The starting design is a 65-residue minibinder with three helices, directed at a glutathione S-transferase from a flowering plant (Mesangiospermae).

Target sequence: MILALKKKRNKKKLMEDENKVTLHGMWISSYAKTVELALKIKGIAFDYVEEDLSNKSSLLLKYNPVYKKVPVLLHRGRPVSESLVILEYIDETWKNQPRFLPDDPYERARVRFWAIYCRQISDTMKKAFISAQEVDEDRAFDEFFEKLQVMEEGMKDFFPGERSNNCSENLGLLDIIIVGSLGTYKAAEEVLGMKVLDPERNPFIYSWVNTLLELPLVKQTLPPHDKVVSRLEFIKQNGFTFQTNI

Starting sequence: MFRFKLSPEDEAALRRQLSSATDSEIANLIEVYADFFDSDSGSDTEASAIADFLRDYLARRRRRR

The predicted pose of the binder on its target:
Amino acid sequence: MILALKKKRNKKKLMEDENKVTLHGMWISSYAKTVELALKIKGIAFDYVEEDLSNKSSLLLKYNPVYKKVPVLLHRGRPVSESLVILEYIDETWKNQPRFLPDDPYERARVRFWAIYCRQISDTMKKAFISAQEVDEDRAFDEFFEKLQVMEEGMKDFFPGERSNNCSENLGLLDIIIVGSLGTYKAAEEVLGMKVLDPERNPFIYSWVNTLLELPLVKQTLPPHDKVVSRLEFIKQNGFTFQTNI
Amino acid sequence: MFRFKLSPEDEAALRRQLSSATDSEIANLIEVYADFFDSDSGSDTEASAIADFLRDYLARRRRRR
Repeated sequence: MILALKKKRNKKKLMEDENKVTLHGMWISSYAKTVELALKIKGIAFDYVEEDLSNKSSLLLKYNPVYKKVPVLLHRGRPVSESLVILEYIDETWKNQPRFLPDDPYERARVRFWAIYCRQISDTMKKAFISAQEVDEDRAFDEFFEKLQVMEEGMKDFFPGERSNNCSENLGLLDIIIVGSLGTYKAAEEVLGMKVLDPERNPFIYSWVNTLLELPLVKQTLPPHDKVVSRLEFIKQNGFTFQTNI
Repeated sequence: MFRFKLSPEDEAALRRQLSSATDSEIANLIEVYADFFDSDSGSDTEASAIADFLRDYLARRRRRR
């Protein structure tokens, strides 16, 4: 009897460790926030670890020795790195609804393509934000607006007539990525004093993003607006751009 | 292995700005370049080089205190 109780306790502890999920992230990281949102959409309990990127922890360096970046998802004692890789891992590991990716290989490839493209828009916006201090703000954003127009046309073709993702039960990979990429756009507009998402230029993306921003899970996941504004003002005052010869 | 290196002009400009910055401001800049400007799907070698420079600068400054 005593040995059987010890075996039962050891098996329970192993099952608990096997199911444990930990997310190493950073409070304003768009990439970490997409993983956090994905876990919440799937209803997965997780422990969150805030990393200090000015003094990266030994655990972060151990779990992601190649890139040494957040996010890192720890599941069953094993690390998974890169936000898009982690998002696919979550969808493959927890197959409950909603599914982030379709099963058909061609449709799966189309979703992955646009997920990658959407993340490049985020990077372009970040670079444009810094350049706007030194050049005409409209010109600094030309590449961003060009990419946003390509995204607008691609999403109309990809989602013909569909915009109504007003429920966490219907969210897919592209919804998660667009929240991470553009979910804090209003803070950028406030700091810049200009439109980033213009309903006249990009009516599809504007409606899509703003519908997602009304979802409770999205509101709970995104950083507070005032803290994002303060961070963007700090970047504007203290950020560096280096001259390039093109 | 590829490594981006700051030009002497860029390094000098960065050191001038940092000379009047607090340790907290430098830590915030590291956070900015390590995550806000740097993609997790690959490497923006410029942003990574700036973050590494800032970490080294802050570490050396703290050792002097």

All structures and binding effects described here come from computation rather than measurement.

Binder helix 2 lies between target L53 and S54 and the target helix carrying R231, F234 and I235. The loop that follows reaches target S29, K69, R119 and K126, while helices 1 and 3 gather around the target loop bearing F240 and F242. Each design modifies the incumbent, the best design so far. Residues belong to the binder unless labelled as the target's.

## Design 1

When A27L+S39G is introduced into the starting design, predicted binding declines. L27, in helix 2, finds no lasting partner, and loop position 39 loses its backbone hydrogen bond to target K69. Glycine may loosen the loop, though either substitution could be responsible. Neither is kept.

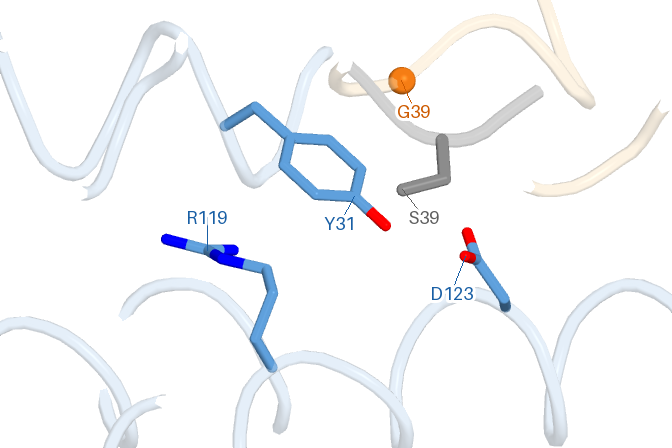
S39G near target Y31, R119 and D123, with the old side chain gray, the new one orange and target residues blue. These views use one predicted model apiece and draw its polar contacts as dashes; the description keeps to bonds found in a majority of the models.

## Design 2

Following D10Q+S48E, the binder is expected to bind more tightly. Q10, in helix 1, rests against target F242 as the aspartate did. Helix 3 position 48, previously unengaged, now forms a salt bridge with target K56, a plausible source of the gain. This becomes the incumbent.

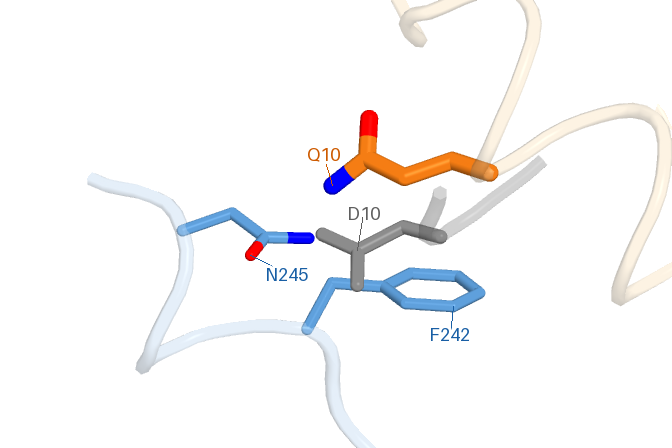
D10Q with target F242 and N245.

## Design 3

The pair L29A+E46S underperforms the incumbent in predicted binding. Shortening L29 in helix 2 trades contact with target F234 and N238 for target F240, while helix 3 position 46 remains peripheral. The binder shifts, and helix 1 loses contacts with target F240 and F242, suggesting that leucine's bulk helps seat it. The incumbent stays.

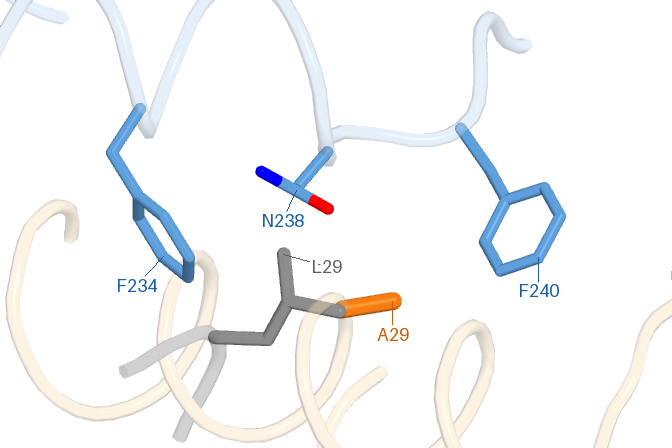
L29A with target F234, N238 and F240.

## Design 4

The N28M+F36R variant, set against the incumbent, is a stronger predicted binder. In helix 2, M28 replaces a hydrogen bond to target R231 with packing against it, and still meets target F234. R36 gives up the phenylalanine's hydrophobic contacts and only grazes the target, but the binder resettles, with V32 and D35 making backbone hydrogen bonds to target K126. Methionine's packing or the new seating may explain the gain. Both substitutions carry forward.

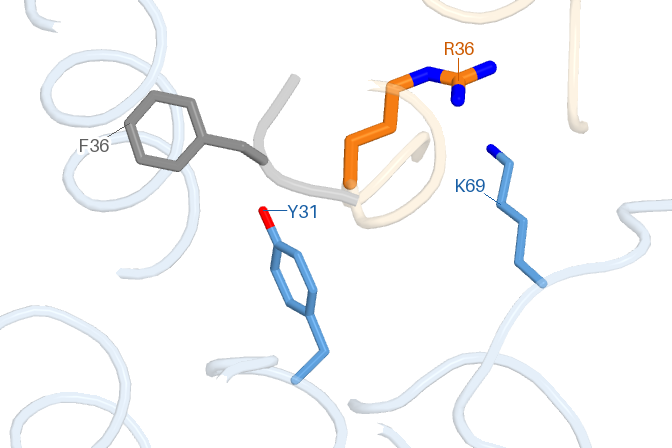
F36R with target Y31 and K69, the old binder overlaid on the new pose.

## Design 5

Modelling estimates that Q10I+E31D+F37K+G42Y greatly diminishes binding. The shorter D31 in helix 2 loses the salt bridge to target R231 and sits near target D52, a likely repulsion. In the loop, K37 gains a salt bridge to target D123 and Y42 finds no partner, while I10 keeps its contact with target F242. Position 31 is a reasonable suspect, and the set is dropped.

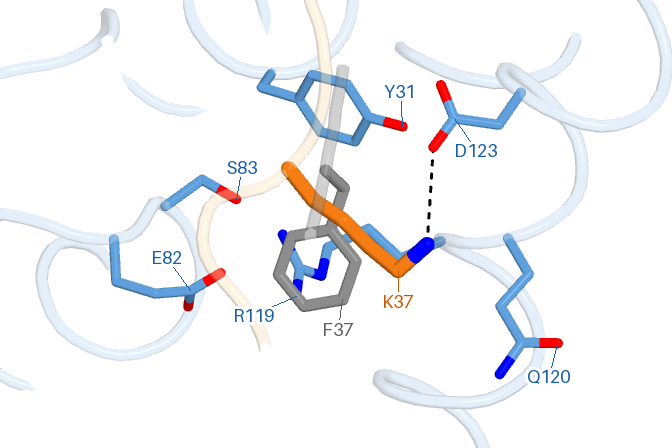
F37K with target Y31, R119 and D123.

## Design 6

When L6P+E25D+S39T+S41N enters the incumbent, computed binding improves. The substituted residues' contacts explain little: P6, ahead of helix 1, still meets target F242, D25 in helix 2 still meets target F234, and loop residues T39 and N41 are largely free. The pose changes, however, and Q10 now hydrogen-bonds to the backbone of target T241 and Q243, so the benefit may be indirect. All four are retained.

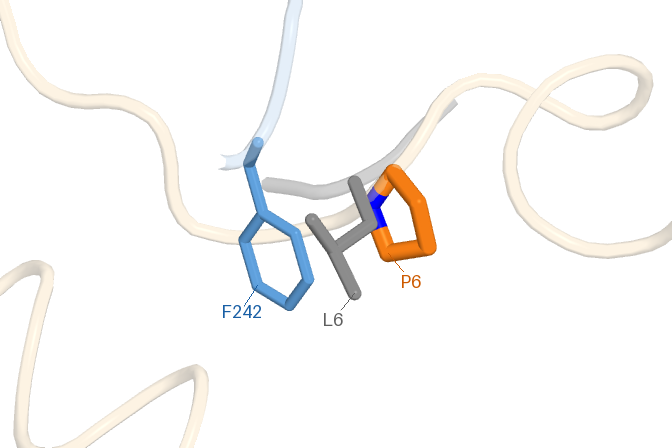
L6P with target F242, the old binder overlaid on the new pose.

## Design 7

Following I30V+E46P, the binder is expected to bind less tightly. V30 preserves helix 2's contact with target S54, but P46 loses the glutamate's hydrogen bond to the backbone of target F242. Proline may also disturb helix 3, where D44 loses its salt bridge to target K69. The incumbent stands.

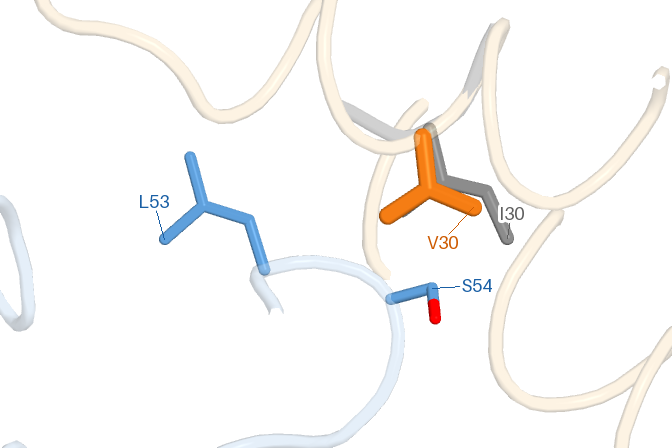
I30V with target L53 and S54.

## Design 8

The pair Q17H+D35G falls far short of the incumbent in predicted binding. H17, in helix 1, gains a hydrogen bond to target N238. At the start of the loop, though, G35 loses the hydrogen bonds to target S29 and K126, probably removing an anchor while adding flexibility. Neither substitution is kept.

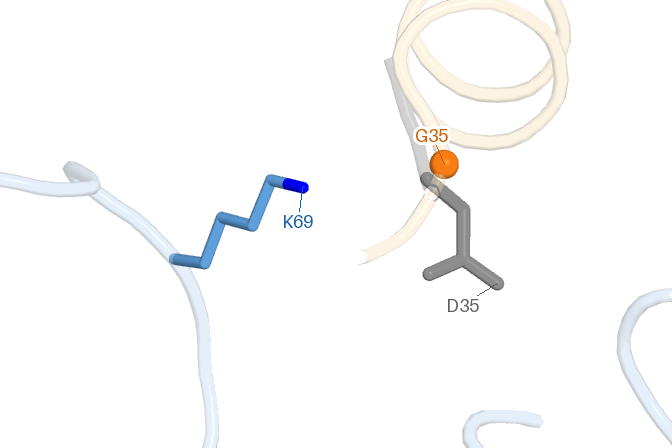
D35G with target K69, the old binder overlaid on the new pose.

## Design 9

The A34S+D38E variant is predicted to be about equivalent to the incumbent. S34, ending helix 2, preserves the contacts with target L53 and K69. In the loop, E38 stays against target Y31 but loses the salt bridge to target R119 and approaches the acidic target E82. A new salt bridge from D35 to target K126 may compensate. The incumbent is unchanged.

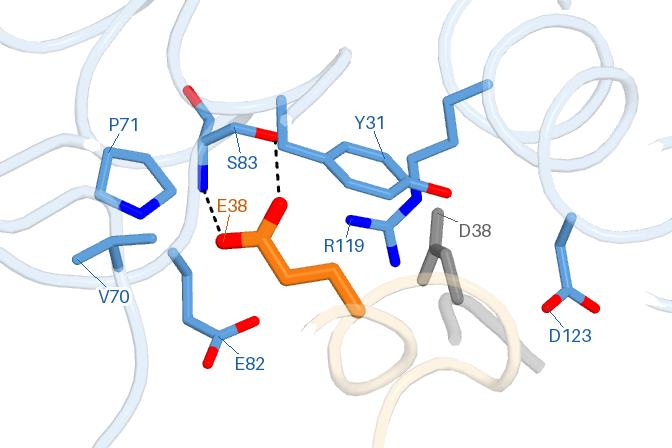
D38E with target Y31, E82, R119 and D123.

## Design 10

Modelling estimates that Q10D+Q17H+F37P+L54Q sharply diminishes binding. No reliable pose emerges, so only the old contacts offer clues. Q10 bonded to the target backbone, F37 lay against target K126 and I130, and L54 in helix 3 covered target F240, whereas Q17 was marginal. Altering three contact sites together is probably too disruptive, and the set is discarded.

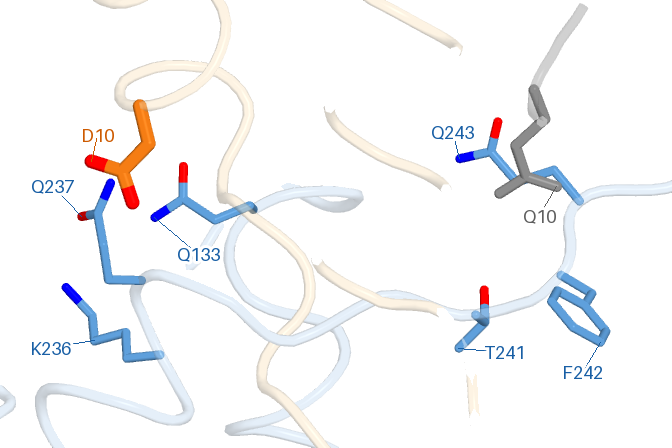
Q10D with target T241, F242 and Q243, the variant overlaid on the earlier design's pose.

## Design 11

When R36A+E46L+L54M+R55A is introduced, predicted binding declines. A36 still touches target Y31 but cannot pair with target E82. In helix 3, L46 swaps a hydrogen bond for packing at target F242, M54 leaves target F240, and A55 loses the hydrogen bond to the backbone of target L53. The cost may be spread across these losses. The incumbent remains.

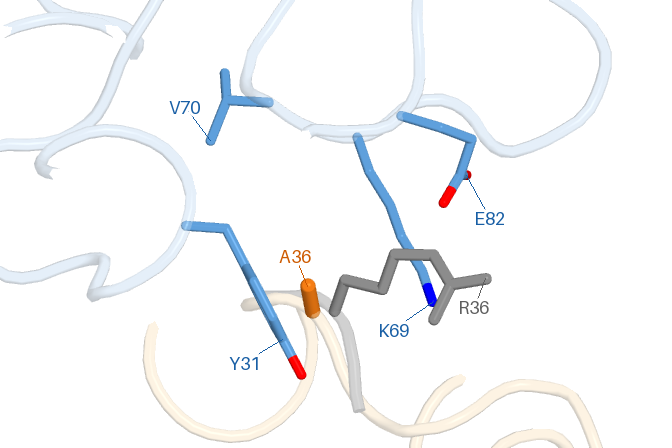
R36A with target Y31, K69, V70 and E82.

## Design 12

Following L29V+E48R, the binder is expected to bind far less tightly, and it cannot be placed with confidence. E48 paired with target K56 and K69, so arginine there would probably be repelled. Valine is shorter and less suited to a helix than leucine, and may fit poorly against target F234 and N238. Both are dropped.

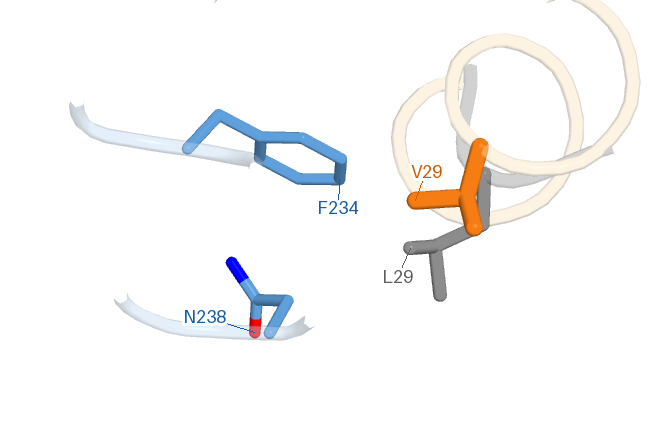
L29V with target F234 and N238, the variant overlaid on the earlier design's pose.

## Design 13

The set I30L+Y33F+D35E+D40L underperforms the incumbent by a wide predicted margin. Lacking the hydroxyl, F33 in helix 2 touches target F240 but no longer hydrogen-bonds to its backbone. E35 keeps the bond to target S29 and exchanges a backbone hydrogen bond to target K126 for a salt bridge. L30 still meets target S54, and loop residue L40 is unengaged. Lost hydrogen bonds, including those of Q10, may explain the drop. Nothing carries forward.

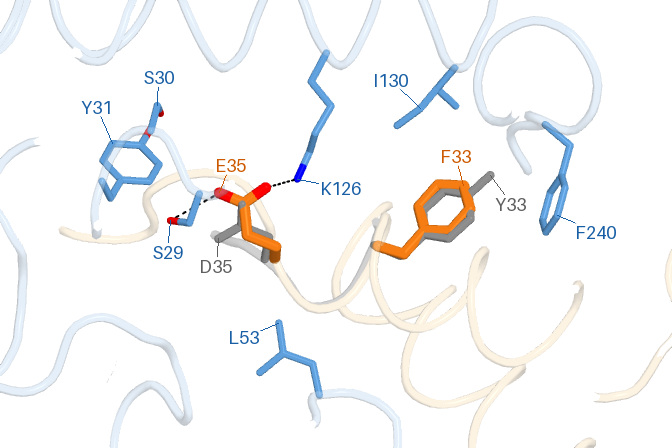
D35E+Y33F with target S29, L53, K126, I130 and F240.

## Design 14

The M1L+M28W variant, set against the incumbent, is a much weaker predicted binder. Position 1 stays off the interface. W28 reaches further than methionine, to target M26, I28, L53 and I235, but the binder moves, separating L29 from target N238 and I30 from target S54. The large ring appears to gain its contacts by displacing helix 2. The incumbent stays.

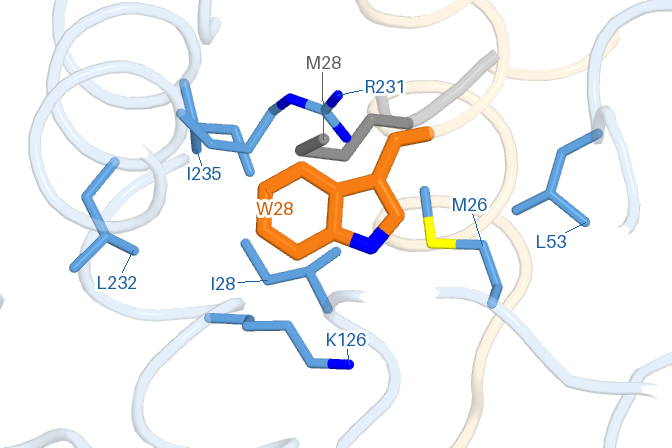
M28W with target M26, I28, L53, R231 and I235, the old binder overlaid on the new pose.

## Design 15

Modelling estimates that L14V+I30Y+D35N+R36M diminishes binding. V14 keeps helix 1 against target F240 and F242, and Y30 adds a hydrogen bond to the backbone of target S54. As the pose shifts, N35 leaves target S29 for target D52 and L53, and M36 leaves target E82 for target I28, R231 and L232. The two lost charges may have helped locate the loop. The set is not kept.

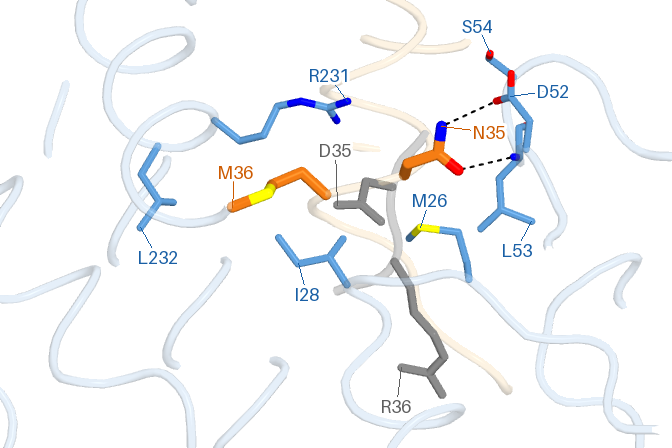
D35N+R36M with target I28, D52, L53, R231 and L232, the old binder overlaid on the new pose.

## Design 16

When D38F+E46R is introduced, computed binding declines steeply. F38 loses the salt bridge to target R119 and the backbone hydrogen bonds to target Y31 and D123. R46 only brushes target F242, and the shifted binder also loses Q10's hydrogen bonds. Either acid may have been steadying the pose, and both stay in the incumbent.

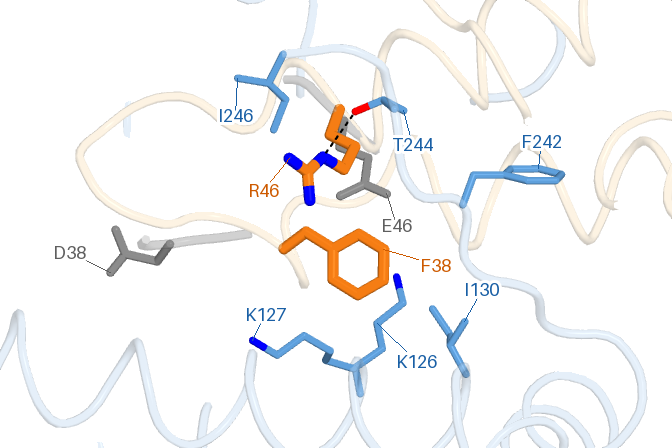
D38F+E46R with target K126, K127, F242 and T244, the old binder overlaid on the new pose.

## Design 17

Following E31M+D35M+D38Q+E46H, the binder is expected to bind much less tightly. No dependable complex is obtained. The replaced acids supplied salt bridges to target R231 and R119 and hydrogen bonds to target S29 and F242, so losing them together plausibly unseats the binder. The incumbent is retained.

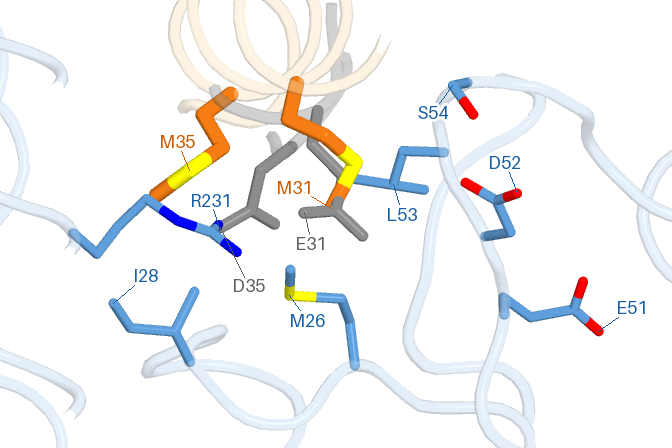
E31M+D35M with target M26, D52, L53 and R231.

## What the target favors

The best design overall is design 6, which carries L6P+D10Q+E25D+N28M+F36R+S39T+S41N+S48E and is predicted to bind far better than the start, with a confidently modelled interface.

Final sequence: MFRFKPSPEQEAALRRQLSSATDSDIAMLIEVYADRFDTDNGSDTEAEAIADFLRDYLARRRRRR

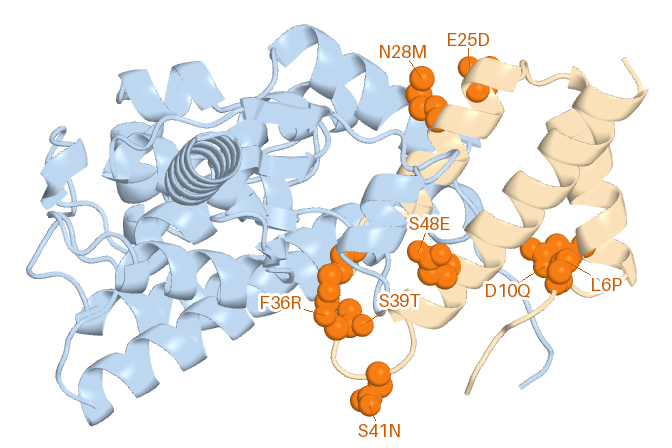
The whole final complex, with the target pale blue, the binder pale orange and side chains that differ from the start as orange spheres.

No substitution is tested alone, so each positional preference is an inference. The predictions favor well-sized hydrophobic side chains: M28 and L29 against target F234, V32 and F37 against target I130, and L14, I50 and L54 around target F240 and F242. They also favor hydrogen bonds to the backbone of that target loop, from Q10, Y33 and E46.

Elsewhere they favor complementary polar groups: E31 facing target R231, D35 at target S29, R36 facing target E82, and E48 between target K56 and K69. Position 38 suits an acid, with aspartate reaching target R119 and glutamate tolerated alongside A34S.

The predictions argue against shrinking L29, placing tryptophan at 28, reversing the charge at 48, or replacing E31, D35 or E46. Extra contacts at one position deserve caution when they come at the expense of the surrounding anchors.